Residue swaps in a nanobody against a ribosomal subunit interface protein

The target is the ribosomal subunit interface protein from unclassified Candidatus Rokubacteria; the sequence shown may be one domain of it.

Target sequence: MAAIKIEFRGSGEGRALRARVSAQLTGLVDALEFRPTSVRATFTDENGPKGGNAFRCALEVRLPRRTAVHVEAVSTTPRLAFDGGLAKLERQLARVRDTARALKRRPKKYFVAKRALSP

Starting nanobody, numbered sequentially from its first residue: QVQLQESGGGLVQPGGSLRLSCAASGSIASIPRMGWYRQAPGKQREQVATILSQGITKYADSVKGRFTISRDNAKNTVYLQMNSLKPEDTAVYYCNAVNFDDSYREYESWGQGTQVTVSS

Folding the sequences together gives this model.
């Protein structure tokens, strides 16, 4: 099982949000055909010293033999930032899966024929 | 909590097709995971297919290439298209949703099930 690390920079969120983030990231990992080596969620309070409504969630998935997938989202609460980030992450991971499937389906004869015909 | 109702089950010959529907009582757009499970007599309930909110799908090995899960957020419905059915697919099929309440507690919702029977 891939290691899942959740970090809150600045003011932290409560245990309930951490538990939800952990559960949803675990569910994502379980749904993937690839086995990620790690998953990281980082929450950052983007507000100045006076506070506000800007919170960032950065999500990173590291894959064997591939560039890591990074996404970020900013929203009015940490939960909404996570929701937006997770949606982006899911879409990008689906593209990684689809590209890998397309490469496996390429006909070997097509590539061999091009090589054999080249002088 | 969302309520789920399955439909589309029935009796079908081997090689036939069925499409199961799972209608939800509310919006499914933000539900993180929905899926189909099945339970044959004398066996444990097993996962058949799952779909995440943005369309990532996972299938049991025994149904890959034959079954397709999809979701229609506008109709608050999840489907299971079952092709090339085999007698081993005979079971009660259950729709499932995994969501979180306002206190971020994880909970599951289950339908009552729909019978699928594949026999010659």
């Amino acid at each position: 099982m891939a290691a899942i690390k959740i970090e809150f920079r600045g003011s932290g969120e409560g245990r309930a949000l951490r538990a939800r983030v952990s559960a949803q990231l675990t569910g994502l990992v379980d749904a993937l055909e690839f086995r990620p080596t790690s998953v990281r969620a980082t929450f950052t309070d983007e507000n100045g010293p006076k506070g506000g409504n800007a919170f960032r969630c950065a999500l990173e998935v590291r894959l064997p033999r591939r560039t890591a997938v990074h996404v970020e989202a900013v929203s009015t609460t940490p939960r909404l930032a996570f929701d937006g980030g997770l949606a982006k992450l899911e879409r990008q991971l689906a593209r990684v899966r689809d590209t890998a499937r397309a490469l496996k389906r390429r006909p070997k004869k097509y590539f061999v024929a091009k090589r054999a015909l080249s002088p | 909590q969302v309520q789920l109702q399955e439909s589309g089950g029935g009796l079908v010959q081997p090689g036939g097709s069925l499409r199961l529907s799972c209608a939800a009582s509310g919006s499914i757009a933000s539900i993180p995971r929905m899926g189909w499970y099945r339970q044959a007599p004398g066996k444990q309930r097993e996962q058949v297919a799952t779909i995440l909110s943005q369309g990532i799908t996972k299938y049991a090995d025994s149904v890959k290439g034959r079954f397709t899960i999809s979701r229609d957020n506008a109709k608050n419905t999840v489907y299971l298209q079952m092709n090339s059915l085999k007698p081993e697919d005979t079971a009660v099929y259950y729709c499932n949703a995994v969501n979180f309440d306002d206190s971020y507690r994880e909970y599951e919702s289950w339908g009552q099930g729909t019978q699928v029977t594949v026999s010659s």

All structures and binding outcomes reported here are computed predictions; nothing was measured in the laboratory.

1. The first round makes one swap in CDR3 of the starting design, F100E. The variant is expected to be a much weaker binder, so the start remains the working design. F100 lies against the target's R20, A23 and Q24, and with glutamate there the model finds no dependable placement on the target. Glutamate could in principle attract R20, but that apparently does not make up for the lost aromatic surface.

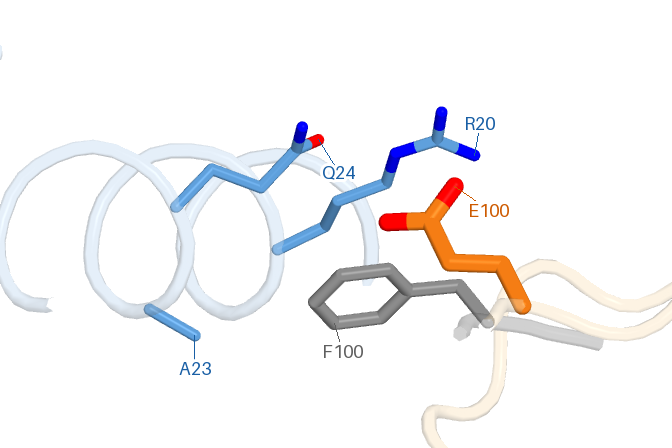
F100E beside target residues R20, A23 and Q24, with the variant laid onto the earlier design's pose; the old side chain is gray, the new one orange and the target's residues blue. Here and below, any dashes link polar atoms that lie close in one sampled model; the discussion ignores those that don't recur across predictions.

2. Round 2 combines R33G in CDR1 with S53T and K58F in CDR2. Together they give what is expected to be a much weaker binder, and the working design is unchanged. R33 and S53 only graze the target, at G27 and E90. K58 does more: its side chain hydrogen-bonds to the backbone of D30 and rests on A31. Phenylalanine cannot make that hydrogen bond, which may contribute, but the three swaps are not separated. The variant has no trustworthy pose.

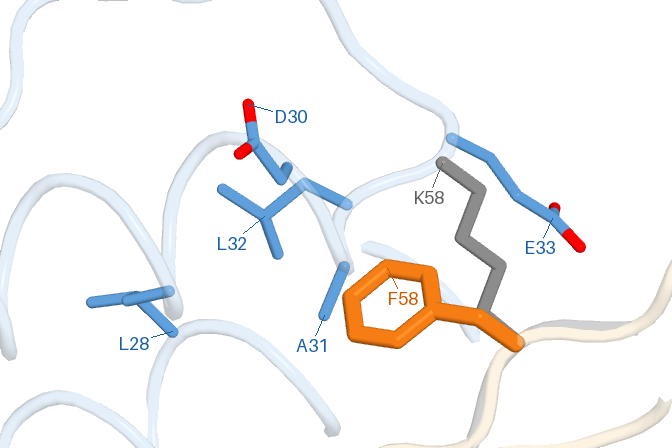
K58F near target residues L28, D30, A31, L32 and E33, with the variant laid onto the earlier design's pose.

3. I56E, in CDR2, is the only swap in round 3. It is expected to be a much weaker binder than the working design, which is kept. I56 sits against the target's A31, L32 and E90, and the glutamate variant has no reliable pose from which to read new contacts. A likely reason is that the swap puts a negative charge beside apolar residues and close to the acidic E90.

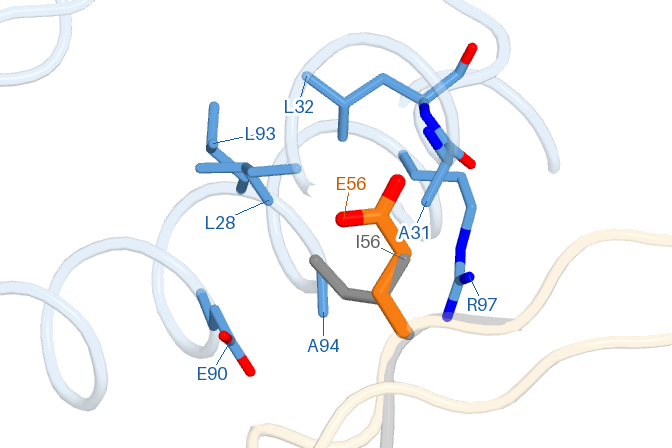
I56E among target residues L28, A31, L32, E90, L93, A94 and R97, with the variant laid onto the earlier design's pose.

4. Three swaps arrive together in round 4: L52M and S53R in CDR2, and F100Q in CDR3. The combination is expected to be a much weaker binder and is dropped. In the working design L52 fills a spot formed by the target's L28, A31 and E90, S53 makes only slight contact with E90, and F100 covers R20, A23 and Q24. The prediction offers no settled pose for the triple variant. Glutamine lacks phenylalanine's aromatic ring, a plausible part of the loss, but the round cannot assign blame to any one swap.

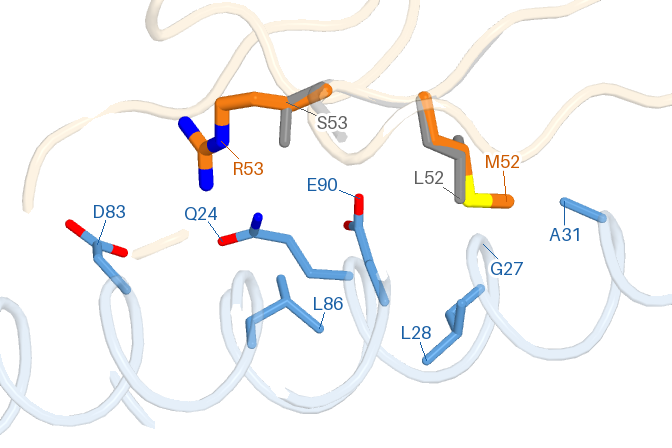
L52M and S53R near target residues Q24, G27, L28, A31, D83, L86 and E90, with the variant laid onto the earlier design's pose.

5. Round 5 tests L52F alone. Here too a much weaker binder is expected, and the working design stands. Both side chains are hydrophobic, so greasiness alone does not secure this CDR2 position. Leucine's contacts with the target's L28, A31 and E90 have no dependable replacement in the model; the wider, flat ring of phenylalanine may simply fit poorly there.

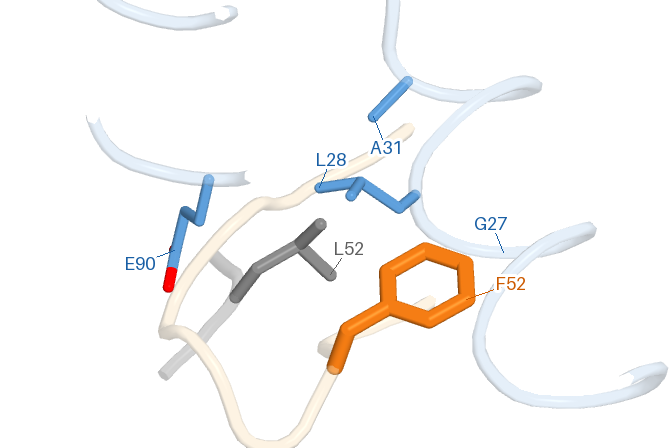
L52F near target residues G27, L28, A31 and E90.

6. In round 6, L52I in CDR2 is joined by F100L and Y104N in CDR3. The variant is expected to be a much weaker binder, leaving the working design as it was. All three positions touch the target: L52 at L28, A31 and E90; F100 at R20, A23 and Q24; Y104 at A16, L17, R20 and R79. No confident arrangement survives the triple change. The loss of two aromatic rings from CDR3 is a reasonable suspect, though L52I is not ruled out.

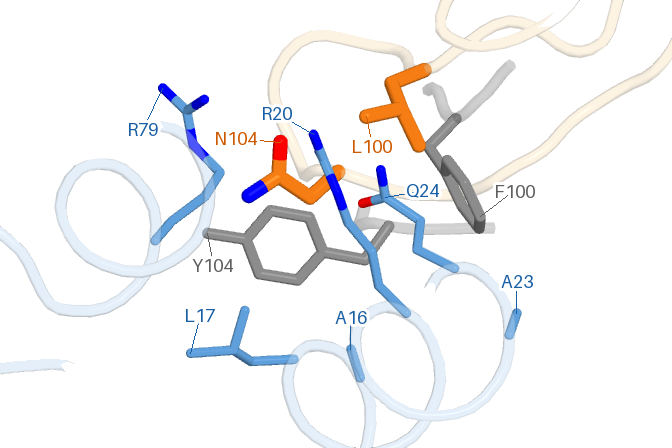
Y104N and F100L near target residues A16, L17, R20, A23, Q24 and R79, with the variant laid onto the earlier design's pose.

7. Round 7 carries S53R, F100T and Y104N. This set, too, is expected to be a much weaker binder, and it is not carried forward. S53 has little contact to lose at the target's E90, whereas F100 and Y104 supply broad contact around A16, L17, R20, A23, Q24 and R79. Threonine and asparagine are smaller and not aromatic, which probably leaves that surface poorly covered. The model gives no firm pose, and the separate effects remain unknown.

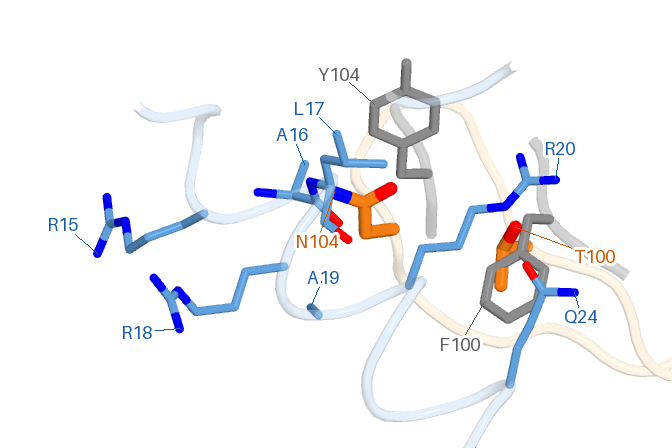
Y104N and F100T near target residues R15, A16, L17, R18, A19, R20 and Q24, with the variant laid onto the earlier design's pose.

8. K58W is tried by itself in round 8. It is expected to be a much weaker binder, so the working design keeps its lysine. That CDR2 lysine reaches the backbone of the target's D30 through a side-chain hydrogen bond and also lies on A31. Tryptophan brings far more bulk and no positive charge, and the variant's pose is not dependable. Lost polarity, excess size or both could explain the result.

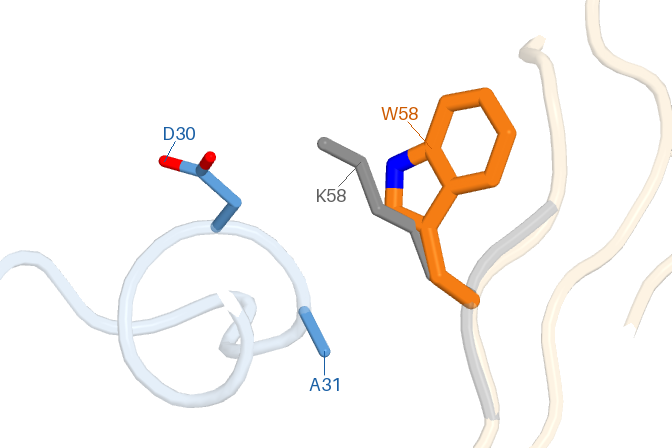
K58W beside target residues D30 and A31, with the variant laid onto the earlier design's pose.

9. The swap in round 9 is T57S, at the edge of CDR2. It is expected to be a stronger binder, and it becomes the working design. Threonine touches the target's A31 and R97 only lightly, and serine does the same. Serine keeps the hydroxyl and sheds a methyl group, but the listed contacts do not explain the gain.

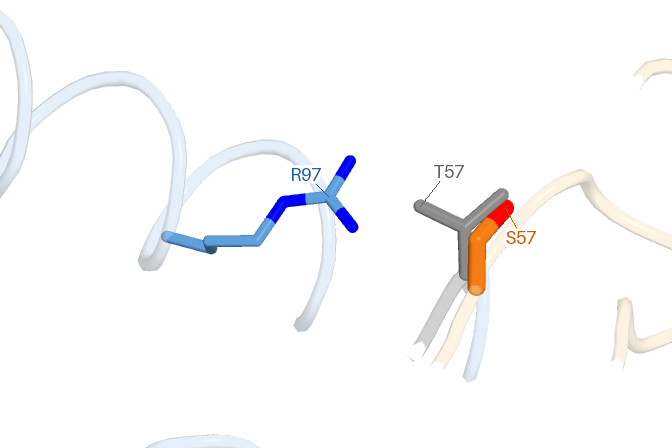
T57S beside target residue R97.

10. Round 10 returns to CDR2 with L52Y. Set against the T57S design, it is expected to be a much weaker binder and is discarded. L52 still packs against the target's L28, A31 and E90, while the tyrosine version has no pose worth interpreting. Tyrosine is larger than leucine and adds a hydroxyl, and this snug, partly apolar spot probably accommodates neither well.

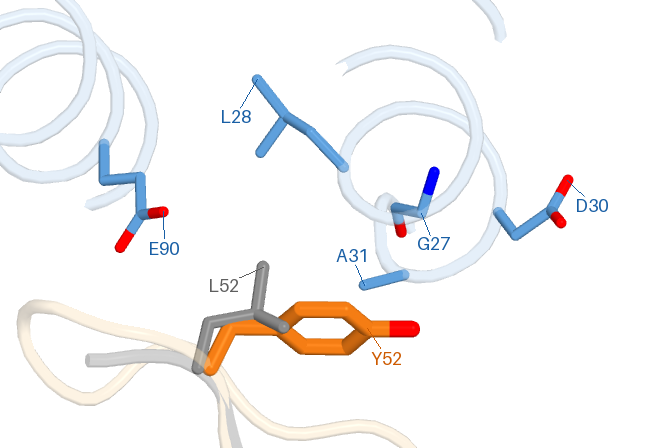
L52Y near target residues G27, L28, D30, A31 and E90, with the variant laid onto the earlier design's pose.

11. R33K in CDR1 is combined with V98A and Y104D in CDR3 for round 11. The variant is expected to be a stronger binder and replaces the working design. At 104, aspartate still packs against the target's A16, L17 and R20, and now forms salt bridges with R20 and R79. K33 loses arginine's faint touch on G27, and position 98 has no steady target contact before or after. Elsewhere, the backbone of S57 gains a hydrogen bond to R97, and K64 gains a salt bridge with E33. An acid facing two arginines is an attractive explanation, but the three swaps were not tested apart.

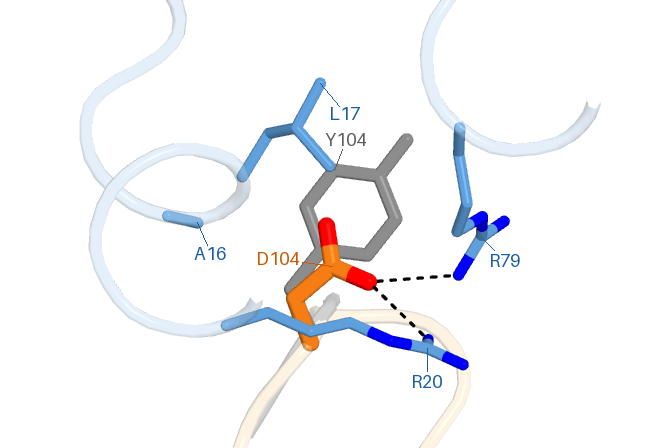
Y104D near target residues A16, L17, R20 and R79.

12. Round 12 applies I56Y to the new working design. The result is expected to be a much weaker binder, and isoleucine stays. In this design I56 contacts the target's A31, L32, E90 and A94. No reliable set of contacts follows the change to tyrosine, whose ring is probably too large for the space isoleucine occupies.

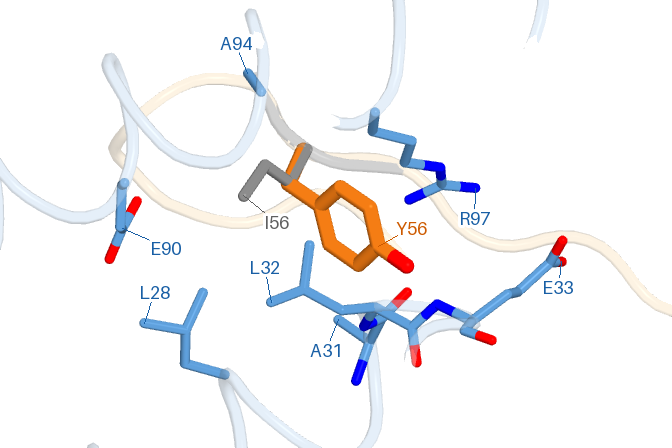
I56Y near target residues L28, A31, L32, E33, E90, A94 and R97, with the variant laid onto the earlier design's pose.

13. S53R comes back in round 13, this time alone. It is expected to be a stronger binder and is carried forward. S53 had a hydrogen bond to the target's E90. The arginine side chain instead hydrogen-bonds to the backbone of D83, while the residue's own backbone bonds to E90. D102 also gains a backbone hydrogen bond to R79. There are costs: I56 no longer packs on L32, and the S57 bond to R97 and the K64 salt bridge with E33 disappear. Arginine's longer reach probably helps offset them.

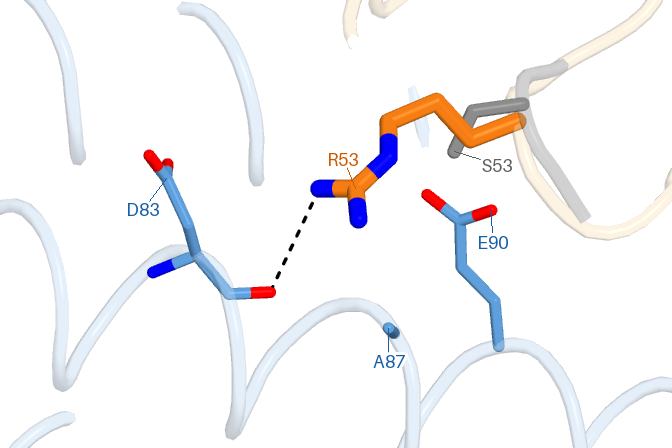
S53R near target residues D83, A87 and E90.

14. I56V, in round 14, is the smallest change tried at this position. Even so, it is expected to be a much weaker binder, and the working design is retained. I56 now packs against the target's A31 and E90; valine, shorter by one carbon, yields no confident pose. Reduced reach is a possible cause, though so large a drop is more than the contacts alone can account for.

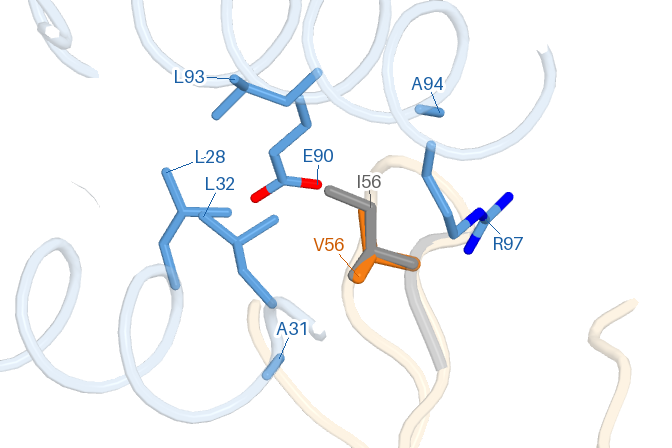
I56V near target residues L28, A31, L32, E90, L93, A94 and R97, with the variant laid onto the earlier design's pose.

15. Round 15 changes CDR3 with D102W. It is expected to be a much weaker binder and goes no further. D102 holds the target's R79 through a backbone hydrogen bond, which does not depend directly on its side chain. Still, tryptophan is bulky and removes a negative charge from an arginine-rich area, and either effect could disturb the loop. The modelled pose is not dependable.

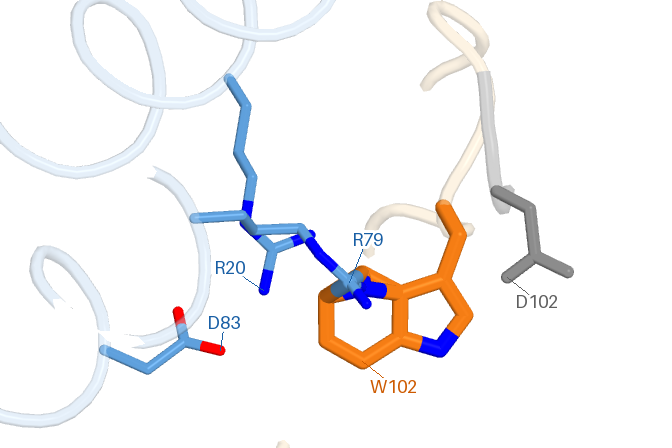
D102W near target residues R20, R79 and D83.

16. Round 16 brings together L52I and I56D in CDR2 and D101E in CDR3. The variant is expected to be a much weaker binder, so the working design stands. L52 packs on the target's L28, A31 and E90, I56 on A31 and E90, and D101 only brushes R20. With no firm pose, the shares cannot be divided, although aspartate at 56 would place a charge near both apolar A31 and acidic E90.

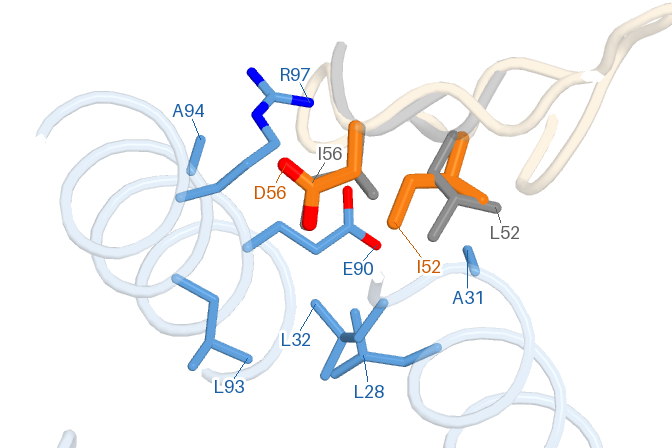
L52I and I56D near target residues L28, A31, L32, E90, L93, A94 and R97, with the variant laid onto the earlier design's pose.

The overall best is the design from round 13, which carries R33K, S53R, T57S, V98A and Y104D and is expected to be a much stronger binder than the start.

Final design: QVQLQESGGGLVQPGGSLRLSCAASGSIASIPKMGWYRQAPGKQREQVATILRQGISKYADSVKGRFTISRDNAKNTVYLQMNSLKPEDTAVYYCNAANFDDSDREYESWGQGTQVTVSS

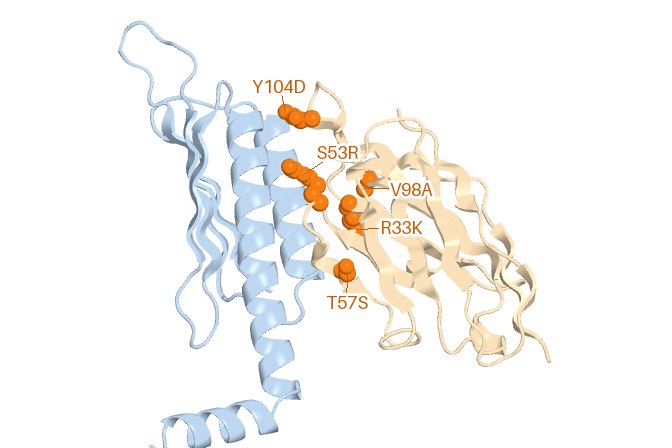
The whole final complex, with the target in pale blue, the binder in pale orange and the side chains that differ from the start as orange spheres.

The predictions favor a binder that sets compact hydrophobic side chains in CDR2 against the target's helices and places acidic residues near its arginines. Position 52 favors leucine, against L28, A31 and E90: phenylalanine and tyrosine fail alone, while methionine and isoleucine fail only in combinations. Position 56 favors isoleucine; glutamate, tyrosine and valine each fail alone, so charge, added bulk and even slight trimming are best avoided. Position 58 favors lysine, which reaches the backbone of D30, and tryptophan is a poor substitute.

In CDR3, phenylalanine at 100 should stay against R20 and Q24. Glutamate fails there alone, and the glutamine, leucine and threonine variants all fail alongside other swaps. Aspartate at 104 suits R20 and R79, with the caution that it arrived with two other changes. Tryptophan at 102 is best avoided. Arginine at 53 helps in the later design, yet it also appears in two failed combinations, so its benefit may depend on intact neighbors. P32 and Q54 also contact the target but were never varied, so how much they matter remains open.